# A nanobody against an Lrp/AsnC family transcriptional regulator

The target is an Lrp/AsnC family transcriptional regulator from a Candidatus Bathyarchaeota archaeon.

Target sequence, possibly a single domain: MALLKAYLLIVCEVGSERDIEEEIRKVENVTNVDVVYGEYDIIVTVEVNDIKQLDSVVTQIRRIKGVLRTMTLLCD

Starting nanobody, numbered sequentially along the chain: QVQLVESGGGLVQAGGSLTLSCVASGRTFSYLSMGWFRQAPGKEREFVAAISKSGGSTNYADSVKGRFTISRDDAKNTVYLQMNSLKPEETAVYYCAAFFGGDLDGDEGFIEYWGQGTQVTVSS

Here is the predicted structure of the unmutated complex.
């Protein structure tokens, strides 16, 4: 059972959403990825056991080519 | 949610010193890397300094290395920027910044929380 759950809201380069979705799905501890309409392009669900694992997920996603902004919503 | 409130700005003569403070609200301070950015009149906002959530890593813009020091006090939910040997070109609004993750590269796109800013004016 994961101790921490977070949502990452992703803004990416126009037209890169599908490619970025595929790369995000490869990241360990990502449990869901949705491409959405709105101010953000992708919503990522992350379930981890500690903050180090969350940092790892965040860092890996930010390094995907085409990711421009991320916002982390840590569940209480 | 995280709210960041800066203080310590003001008017100082060139060569002088100021300490900026940023108090973070919320329970997540210990999870966050912190940083400072600044925006001079007519210019884009630029990276100044960042510190990791553990306090073990720091990064500085080349223009401030050796003169500015970032630090954090987790007991007070506060990050500091000690600014020494200030130059007139460092006149700017200074913004506190917070983000998850451990990369301290100063990419503004990955800053998740911003303060309102505090004015620093360095007179000659």

Every structure and binding effect described here is computed, and none is measured.

## T28S+G101A+F110Y

What happens when the nanobody takes T28S in CDR1 along with G101A and F110Y in CDR3?

The combination is predicted to be harmful. In the parent, the best design so far, T28 has no stable contact, G101 hydrogen-bonds to the target's D55 backbone, and F110 lies against target R62 and V67 through T70. The mutant cannot be placed reliably on the target, and no single mutation can be blamed. The starting design stays.

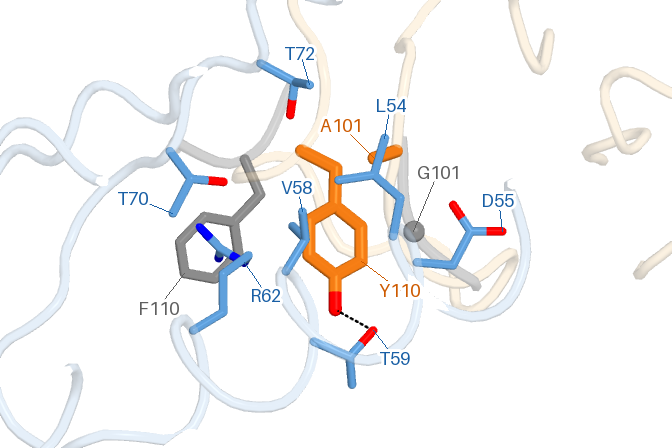
F110Y and G101A near target D55, R62 and T70, with old side chains gray, new ones orange and target residues blue. The close-ups each come from a single predicted structure, whose polar contacts are dashed; a bond that most other predictions lack is treated as absent in the text.

## G101R

How does arginine fare at CDR3 position 101?

It is predicted to be very harmful. The parent's glycine hydrogen-bonds to the backbone of target D55, whereas the mutant has no trustworthy bound arrangement. Although arginine could in principle pair with that aspartate, the loop may need glycine's small size or flexibility here. G101 is kept.

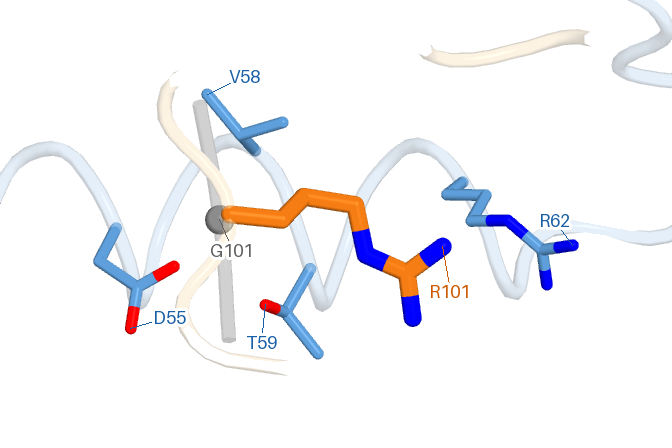
G101R with target D55, V58, T59 and R62.

## E112D

What comes of shortening the acidic side chain at CDR3 position 112?

The mutation is predicted to be helpful. Aspartate keeps the salt bridge to target R62, the hydrogen bond to the T72 backbone and the packing on T72. It gives up glutamate's contact with M71 and its additional hydrogen bond to T72.

Meanwhile, the nanobody's G109 gains a backbone-to-backbone hydrogen bond with target T70. The shorter acid may let the loop settle closer to this strand. E112D joins the parent.

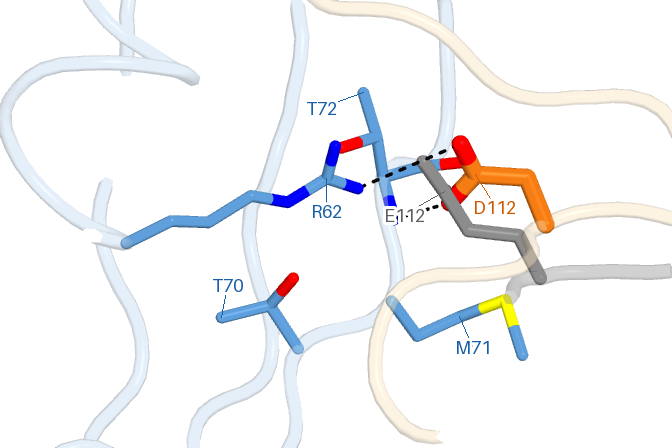
E112D with target R62, T70, M71 and T72.

## Y31F

What is the effect of removing the hydroxyl from Y31 in CDR1?

This is predicted to be harmless, with no clear gain. Phenylalanine rests on target I51 and L74 just as tyrosine does. Both partners are nonpolar, which may explain why the hydroxyl adds little. The parent keeps Y31.

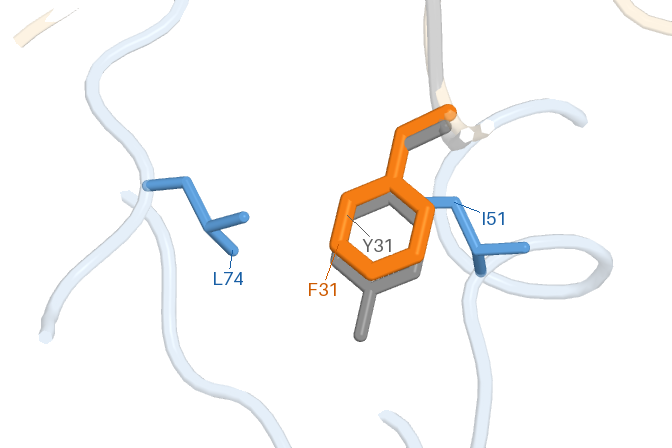
Y31F with target I51 and L74.

## Y31S+G102D+D112N

How does the design respond to Y31S in CDR1 with G102D and D112N in CDR3?

Together they are predicted to be harmful. S31 still touches target I51 but no longer L74. D102 preserves glycine's hydrogen bond to the target's T59 backbone while bringing a negative charge near target D55. N112 holds the T72 backbone and touches M71, but loses the salt bridge to R62.

Elsewhere, the nanobody's D105 pairs with target R62, and its F100 gains V58 while losing I51 and the hydrogen bond to the R62 backbone. Charge repulsion and the lost bridge at 112 are plausible costs, though neither is tested alone. The set is dropped.

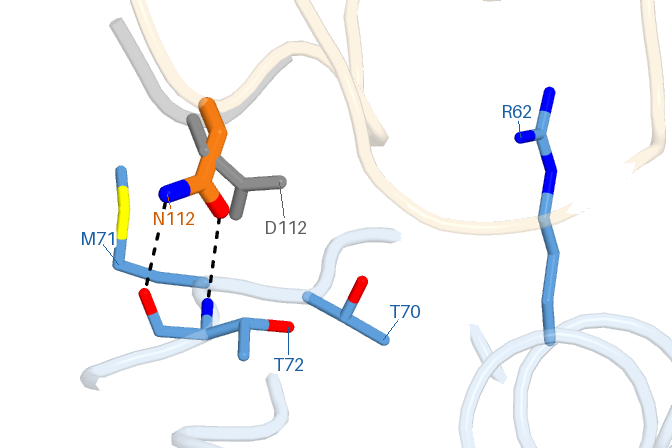
D112N with target R62, T70, M71 and T72.

## G109Y

What does a tyrosine do at CDR3 position 109?

It is predicted to be harmless. The backbone hydrogen bond that glycine makes with target T70 survives, and the new ring leans on target R69. There is evidently room for it in the model, but the extra contact brings no clear benefit, so G109 stays.

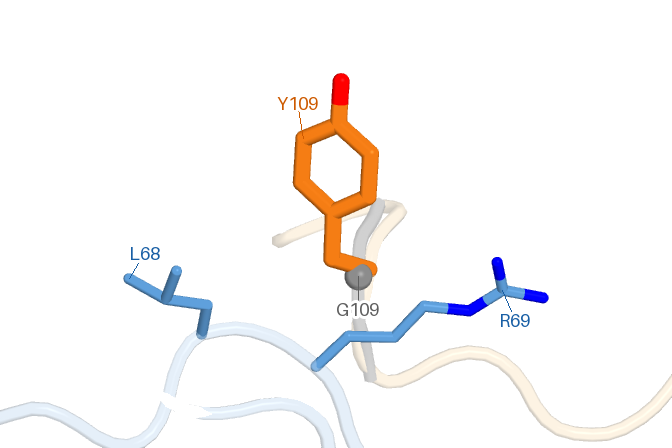
G109Y with target L68 and R69.

## F110I

What if isoleucine replaces the ring at CDR3 position 110?

The swap is predicted to be harmful. The parent's F110 lies against target R62, R69 and T70 and hydrogen-bonds to the R62 backbone. Isoleucine keeps the R62 interactions but lets go of R69 and T70. A shorter, branched side chain probably cannot span the same surface, and F110 is retained.

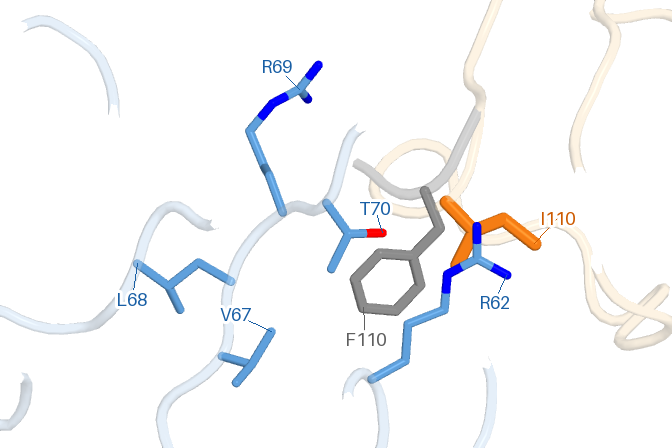
F110I with target R62 and V67 through T70.

## Y31N+K53T+G109P

How do Y31N, K53T and G109P, spread across the three CDRs, work together?

The trio is predicted to be harmful. N31 keeps target I51 but loses L74. T53 only grazes target D55, where lysine forms a salt bridge. P109 retains the backbone bond to target T70 and adds contact with R69, while the nanobody's F100 slips off target I51.

The missing salt bridge and thinner nonpolar packing could both contribute, but their shares cannot be separated. The parent is unchanged.

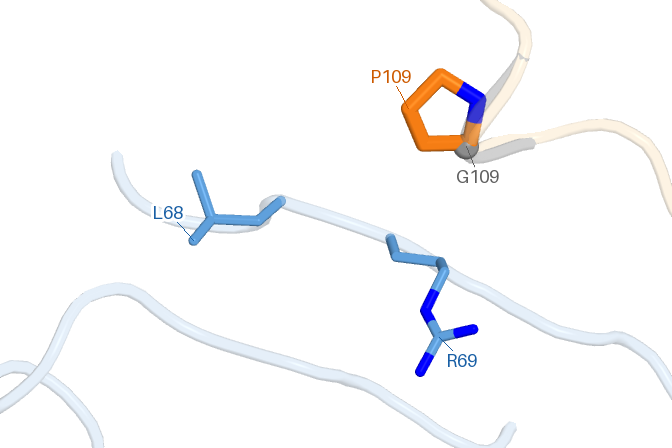
G109P with target L68 and R69.

## F110M

How does a flexible methionine compare with phenylalanine at 110?

Methionine is predicted to be harmful. It still touches target R62, but the hydrogen bond to that residue's backbone disappears, as does the packing on R69 and T70. Together with the isoleucine result, this suggests that the site needs a particular shape as well as nonpolar character. F110 stays.

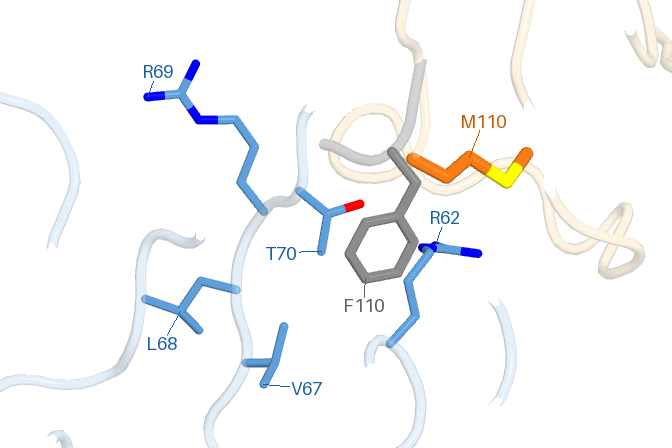
F110M with target R62 and V67 through T70.

## F110D

What happens with an acid at 110, beside the target's R62?

F110D is predicted to be harmful. Aspartate keeps the packing and backbone hydrogen bond with R62 and adds a salt bridge to it, but loses target R69 and T70. The nanobody's D112 already pairs with that arginine, so another acid may offer too little to repay the loss of the ring. The mutation is discarded.

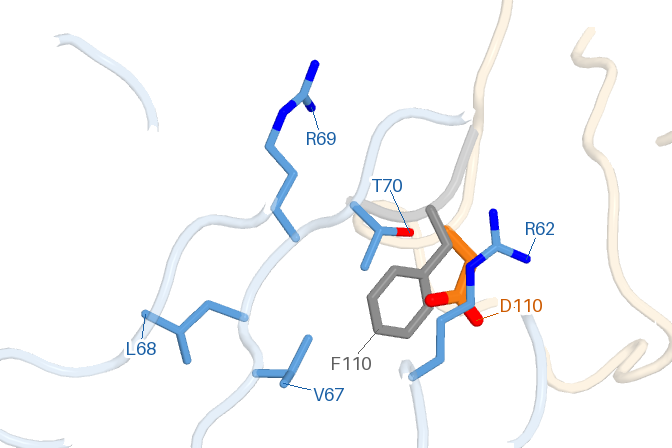
F110D with target R62 and V67 through T70.

## Y31M

What follows from putting methionine at CDR1 position 31?

The change is predicted to be harmless. Methionine stays against target I51 but lacks tyrosine's contact with L74. This suggests that neither an aromatic ring nor the L74 contact is essential at this position. With nothing clearly gained, Y31 remains.

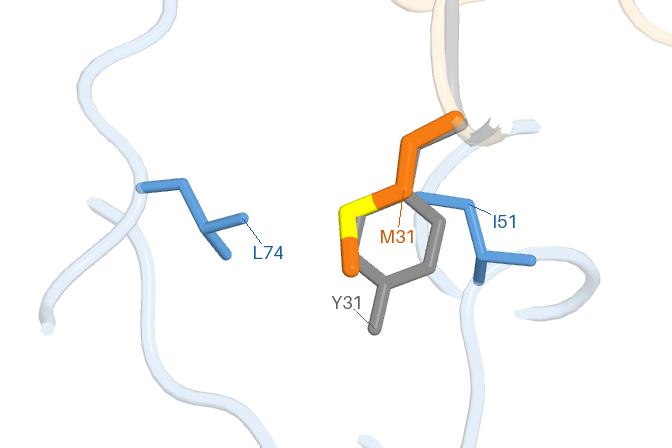
Y31M with target I51 and L74.

## F110Y

What does adding a hydroxyl to F110 do on its own?

Even this small addition is predicted to be harmful. Tyrosine touches target R62 but loses phenylalanine's hydrogen bond to its backbone and the contacts with R69 and T70. The hydroxyl may keep the ring from seating in the same way, so being aromatic does not seem sufficient. The parent keeps F110.

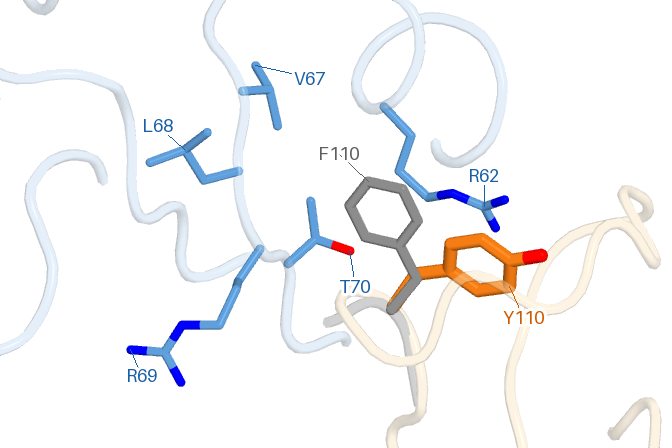
F110Y with target R62 and V67 through T70.

## G109T+F110H+D112V

How does CDR3 take G109T, F110H and D112V at once?

The set is predicted to be very harmful. In the parent, these positions supply the backbone bond to target T70, the ring across R62, R69 and T70, and the acid linking R62 and T72. No dependable complex emerges for the mutant. Valine cannot form a salt bridge and histidine is more polar than phenylalanine, but the round isolates no cause. None of these mutations is kept.

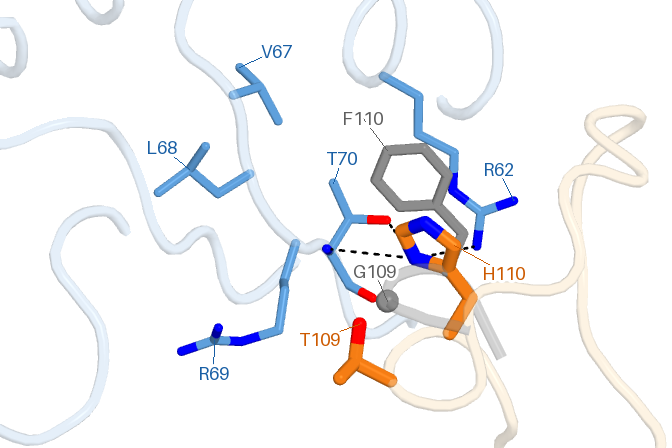
F110H and G109T with target R62 and V67 through T70.

## G109T

What does threonine at 109 do by itself?

Alone, it is predicted to be very harmful. Glycine's backbone bond to target T70 is gone, and threonine only brushes L68, R69 and T70. The nanobody's F100 also loses its bond to the target's R62 backbone, although its D105 gains a salt bridge with R62.

Since the larger tyrosine is tolerated, bulk is an unlikely explanation. Threonine may instead favor a loop shape that misaligns the backbone. G109 stays.

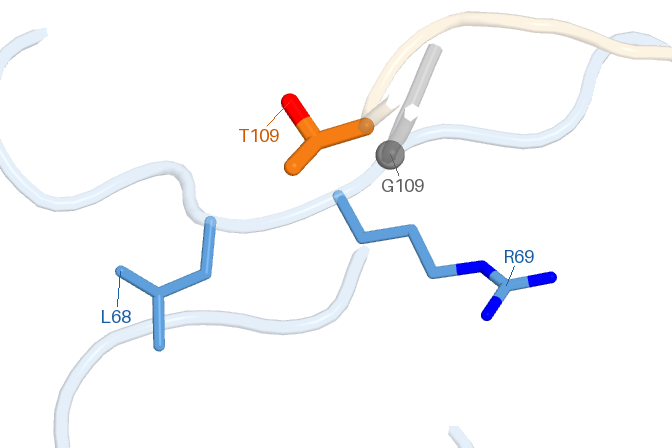
G109T with target L68 and R69.

## F100Y

What is the result of adding a hydroxyl to F100 in CDR3?

F100Y is predicted to be helpful. Like phenylalanine, tyrosine nestles against target I51, L54, T72 and L74 and hydrogen-bonds to the R62 backbone. The ring suits this largely nonpolar patch, but the unchanged contacts do not explain the gain. Y100 is carried forward.

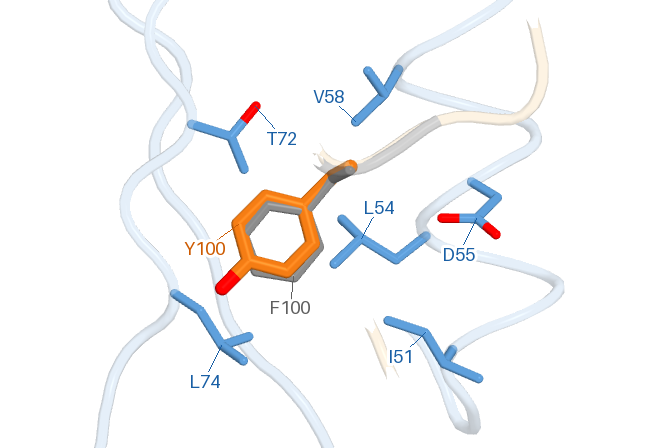
F100Y with target I51, L54, D55, V58, T72 and L74.

## D103N+F110S+I111S

What comes of combining D103N, F110S and I111S in CDR3?

These mutations are predicted to be very harmful as a group. N103 loses aspartate's salt bridge and hardly meets target R63. S110 keeps the interactions with target R62 but gives up R69 and T70. Position 111 is marginal either way, with isoleucine skimming target T70 and M71 and serine only T70.

Losing a charge pair and the ring together probably accounts for much of the cost, though the round cannot apportion it. The parent stands.

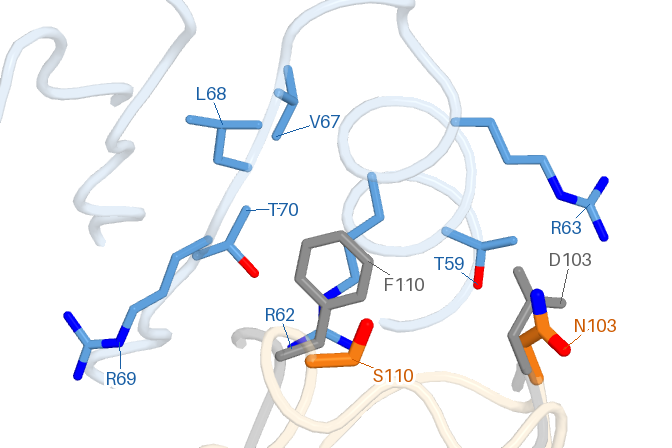
F110S and D103N with target R62, R63, R69 and T70.

## D112E

How does glutamate at 112 perform now that the parent carries Y100?

The reversal is predicted to be very harmful. Glutamate keeps the salt bridge to target R62 and the hold on T72, adding contact with M71 and another hydrogen bond to T72. The nanobody's F110 also gains target V67. However, its G109 loses the backbone bond to T70, and its Y100 loses L74.

In both directions of this swap, the T70 bond accompanies aspartate. How the whole loop sits seems to matter more than the extra contacts of one side chain. D112 is retained.

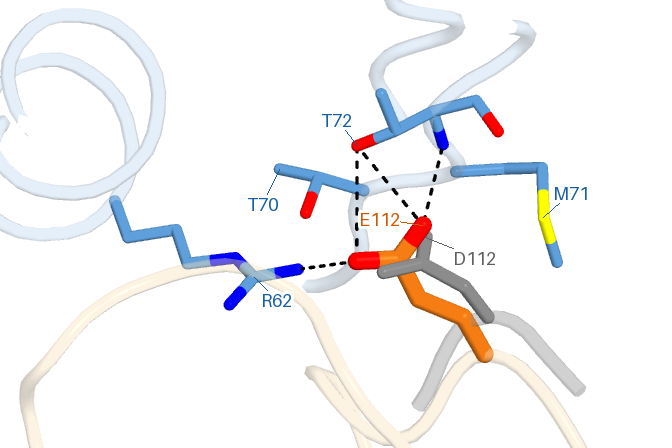
D112E with target R62, T70, M71 and T72.

## G109R

How does arginine behave at position 109?

It is predicted to be very harmful. Glycine's backbone bond to target T70 is lost, and arginine makes only glancing contact with V67 through T70. Repulsion from target R69 may contribute, though it cannot explain the similar result with neutral threonine. What those mutants share is the missing T70 bond, which the tolerated tyrosine preserves. G109 remains.

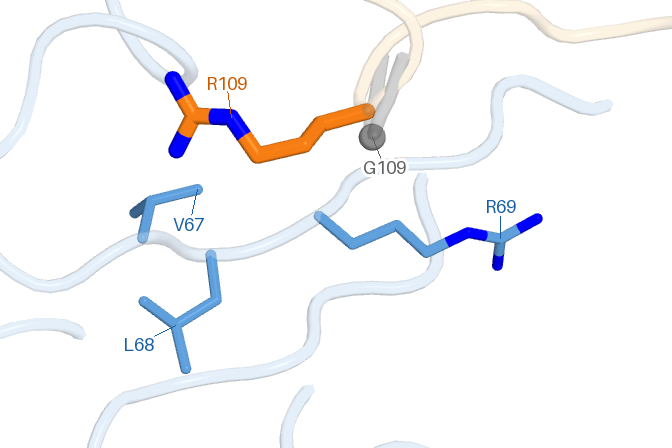
G109R with target V67, L68 and R69.

## S33A+K53R+G56D

What do S33A in CDR1 and K53R and G56D in CDR2 do together?

The combination is predicted to be helpful. R53 packs against target I51 and forms a salt bridge with D55, as lysine does. Positions 33 and 56 have no lasting target contact before or after. Elsewhere, the nanobody's F110 gains target V67 and its Y100 loses I51.

Arginine's broader charged group or a subtle change in loop shape could help, but the contacts give no clear explanation and no mutation earns individual credit. All three are carried forward.

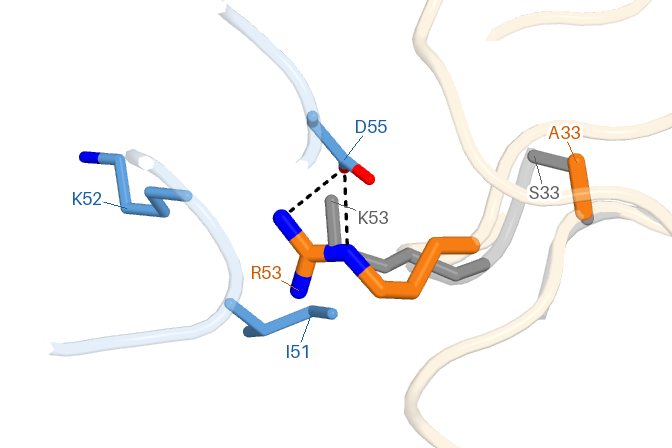
K53R and S33A with target I51, K52 and D55.

## The final design

The best design carries S33A+K53R+G56D+F100Y+E112D. It is predicted to bind far better than the starting nanobody, and its interface is modelled with confidence.

Final sequence: QVQLVESGGGLVQAGGSLTLSCVASGRTFSYLAMGWFRQAPGKEREFVAAISRSGDSTNYADSVKGRFTISRDDAKNTVYLQMNSLKPEETAVYYCAAFYGGDLDGDEGFIDYWGQGTQVTVSS

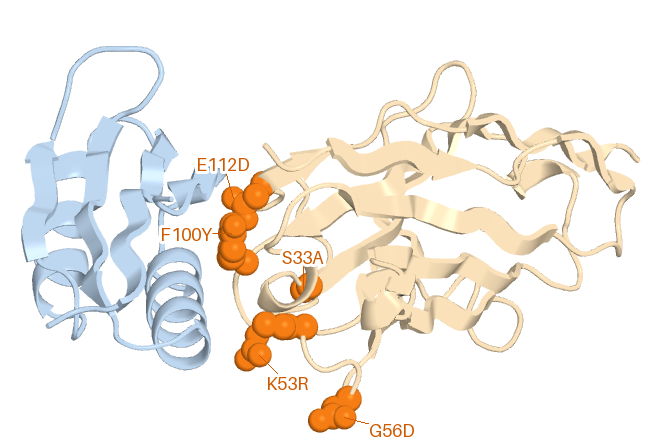
The whole final complex, with the target pale blue, the nanobody pale orange and side chains that differ from the start as orange spheres.

## What does this target want from a binder?

The predictions favor a CDR3 that spans the target's helix around R62 and its strand around T70, using rings with distinct preferences. At nanobody position 100, tyrosine is preferred against target L54, T72 and L74. At 110, phenylalanine covers target R62, V67, R69 and T70, and isoleucine, methionine, aspartate and tyrosine all do worse. Position 31, beside target I51, is more forgiving and accepts tyrosine, phenylalanine or methionine.

The favored design also matches the target's charges. Nanobody position 112 calls for the short acid, aspartate, which pairs with target R62 and bonds to the T72 backbone. The nanobody's D103 pairs with target R63, its R53 with D55 and its R27 with D76, although none of these is tested alone.

Backbone hydrogen bonds complete the modelled fit, from the nanobody's G101, G102 and G109 to target D55, T59 and T70, respectively. Glycine is the safest choice at these positions, with tyrosine tolerated at 109. The predictions argue against arginine at 101, threonine or arginine at 109 and glutamate at 112. More tentatively, they discourage placing an acid near target D55 or removing the existing salt bridges.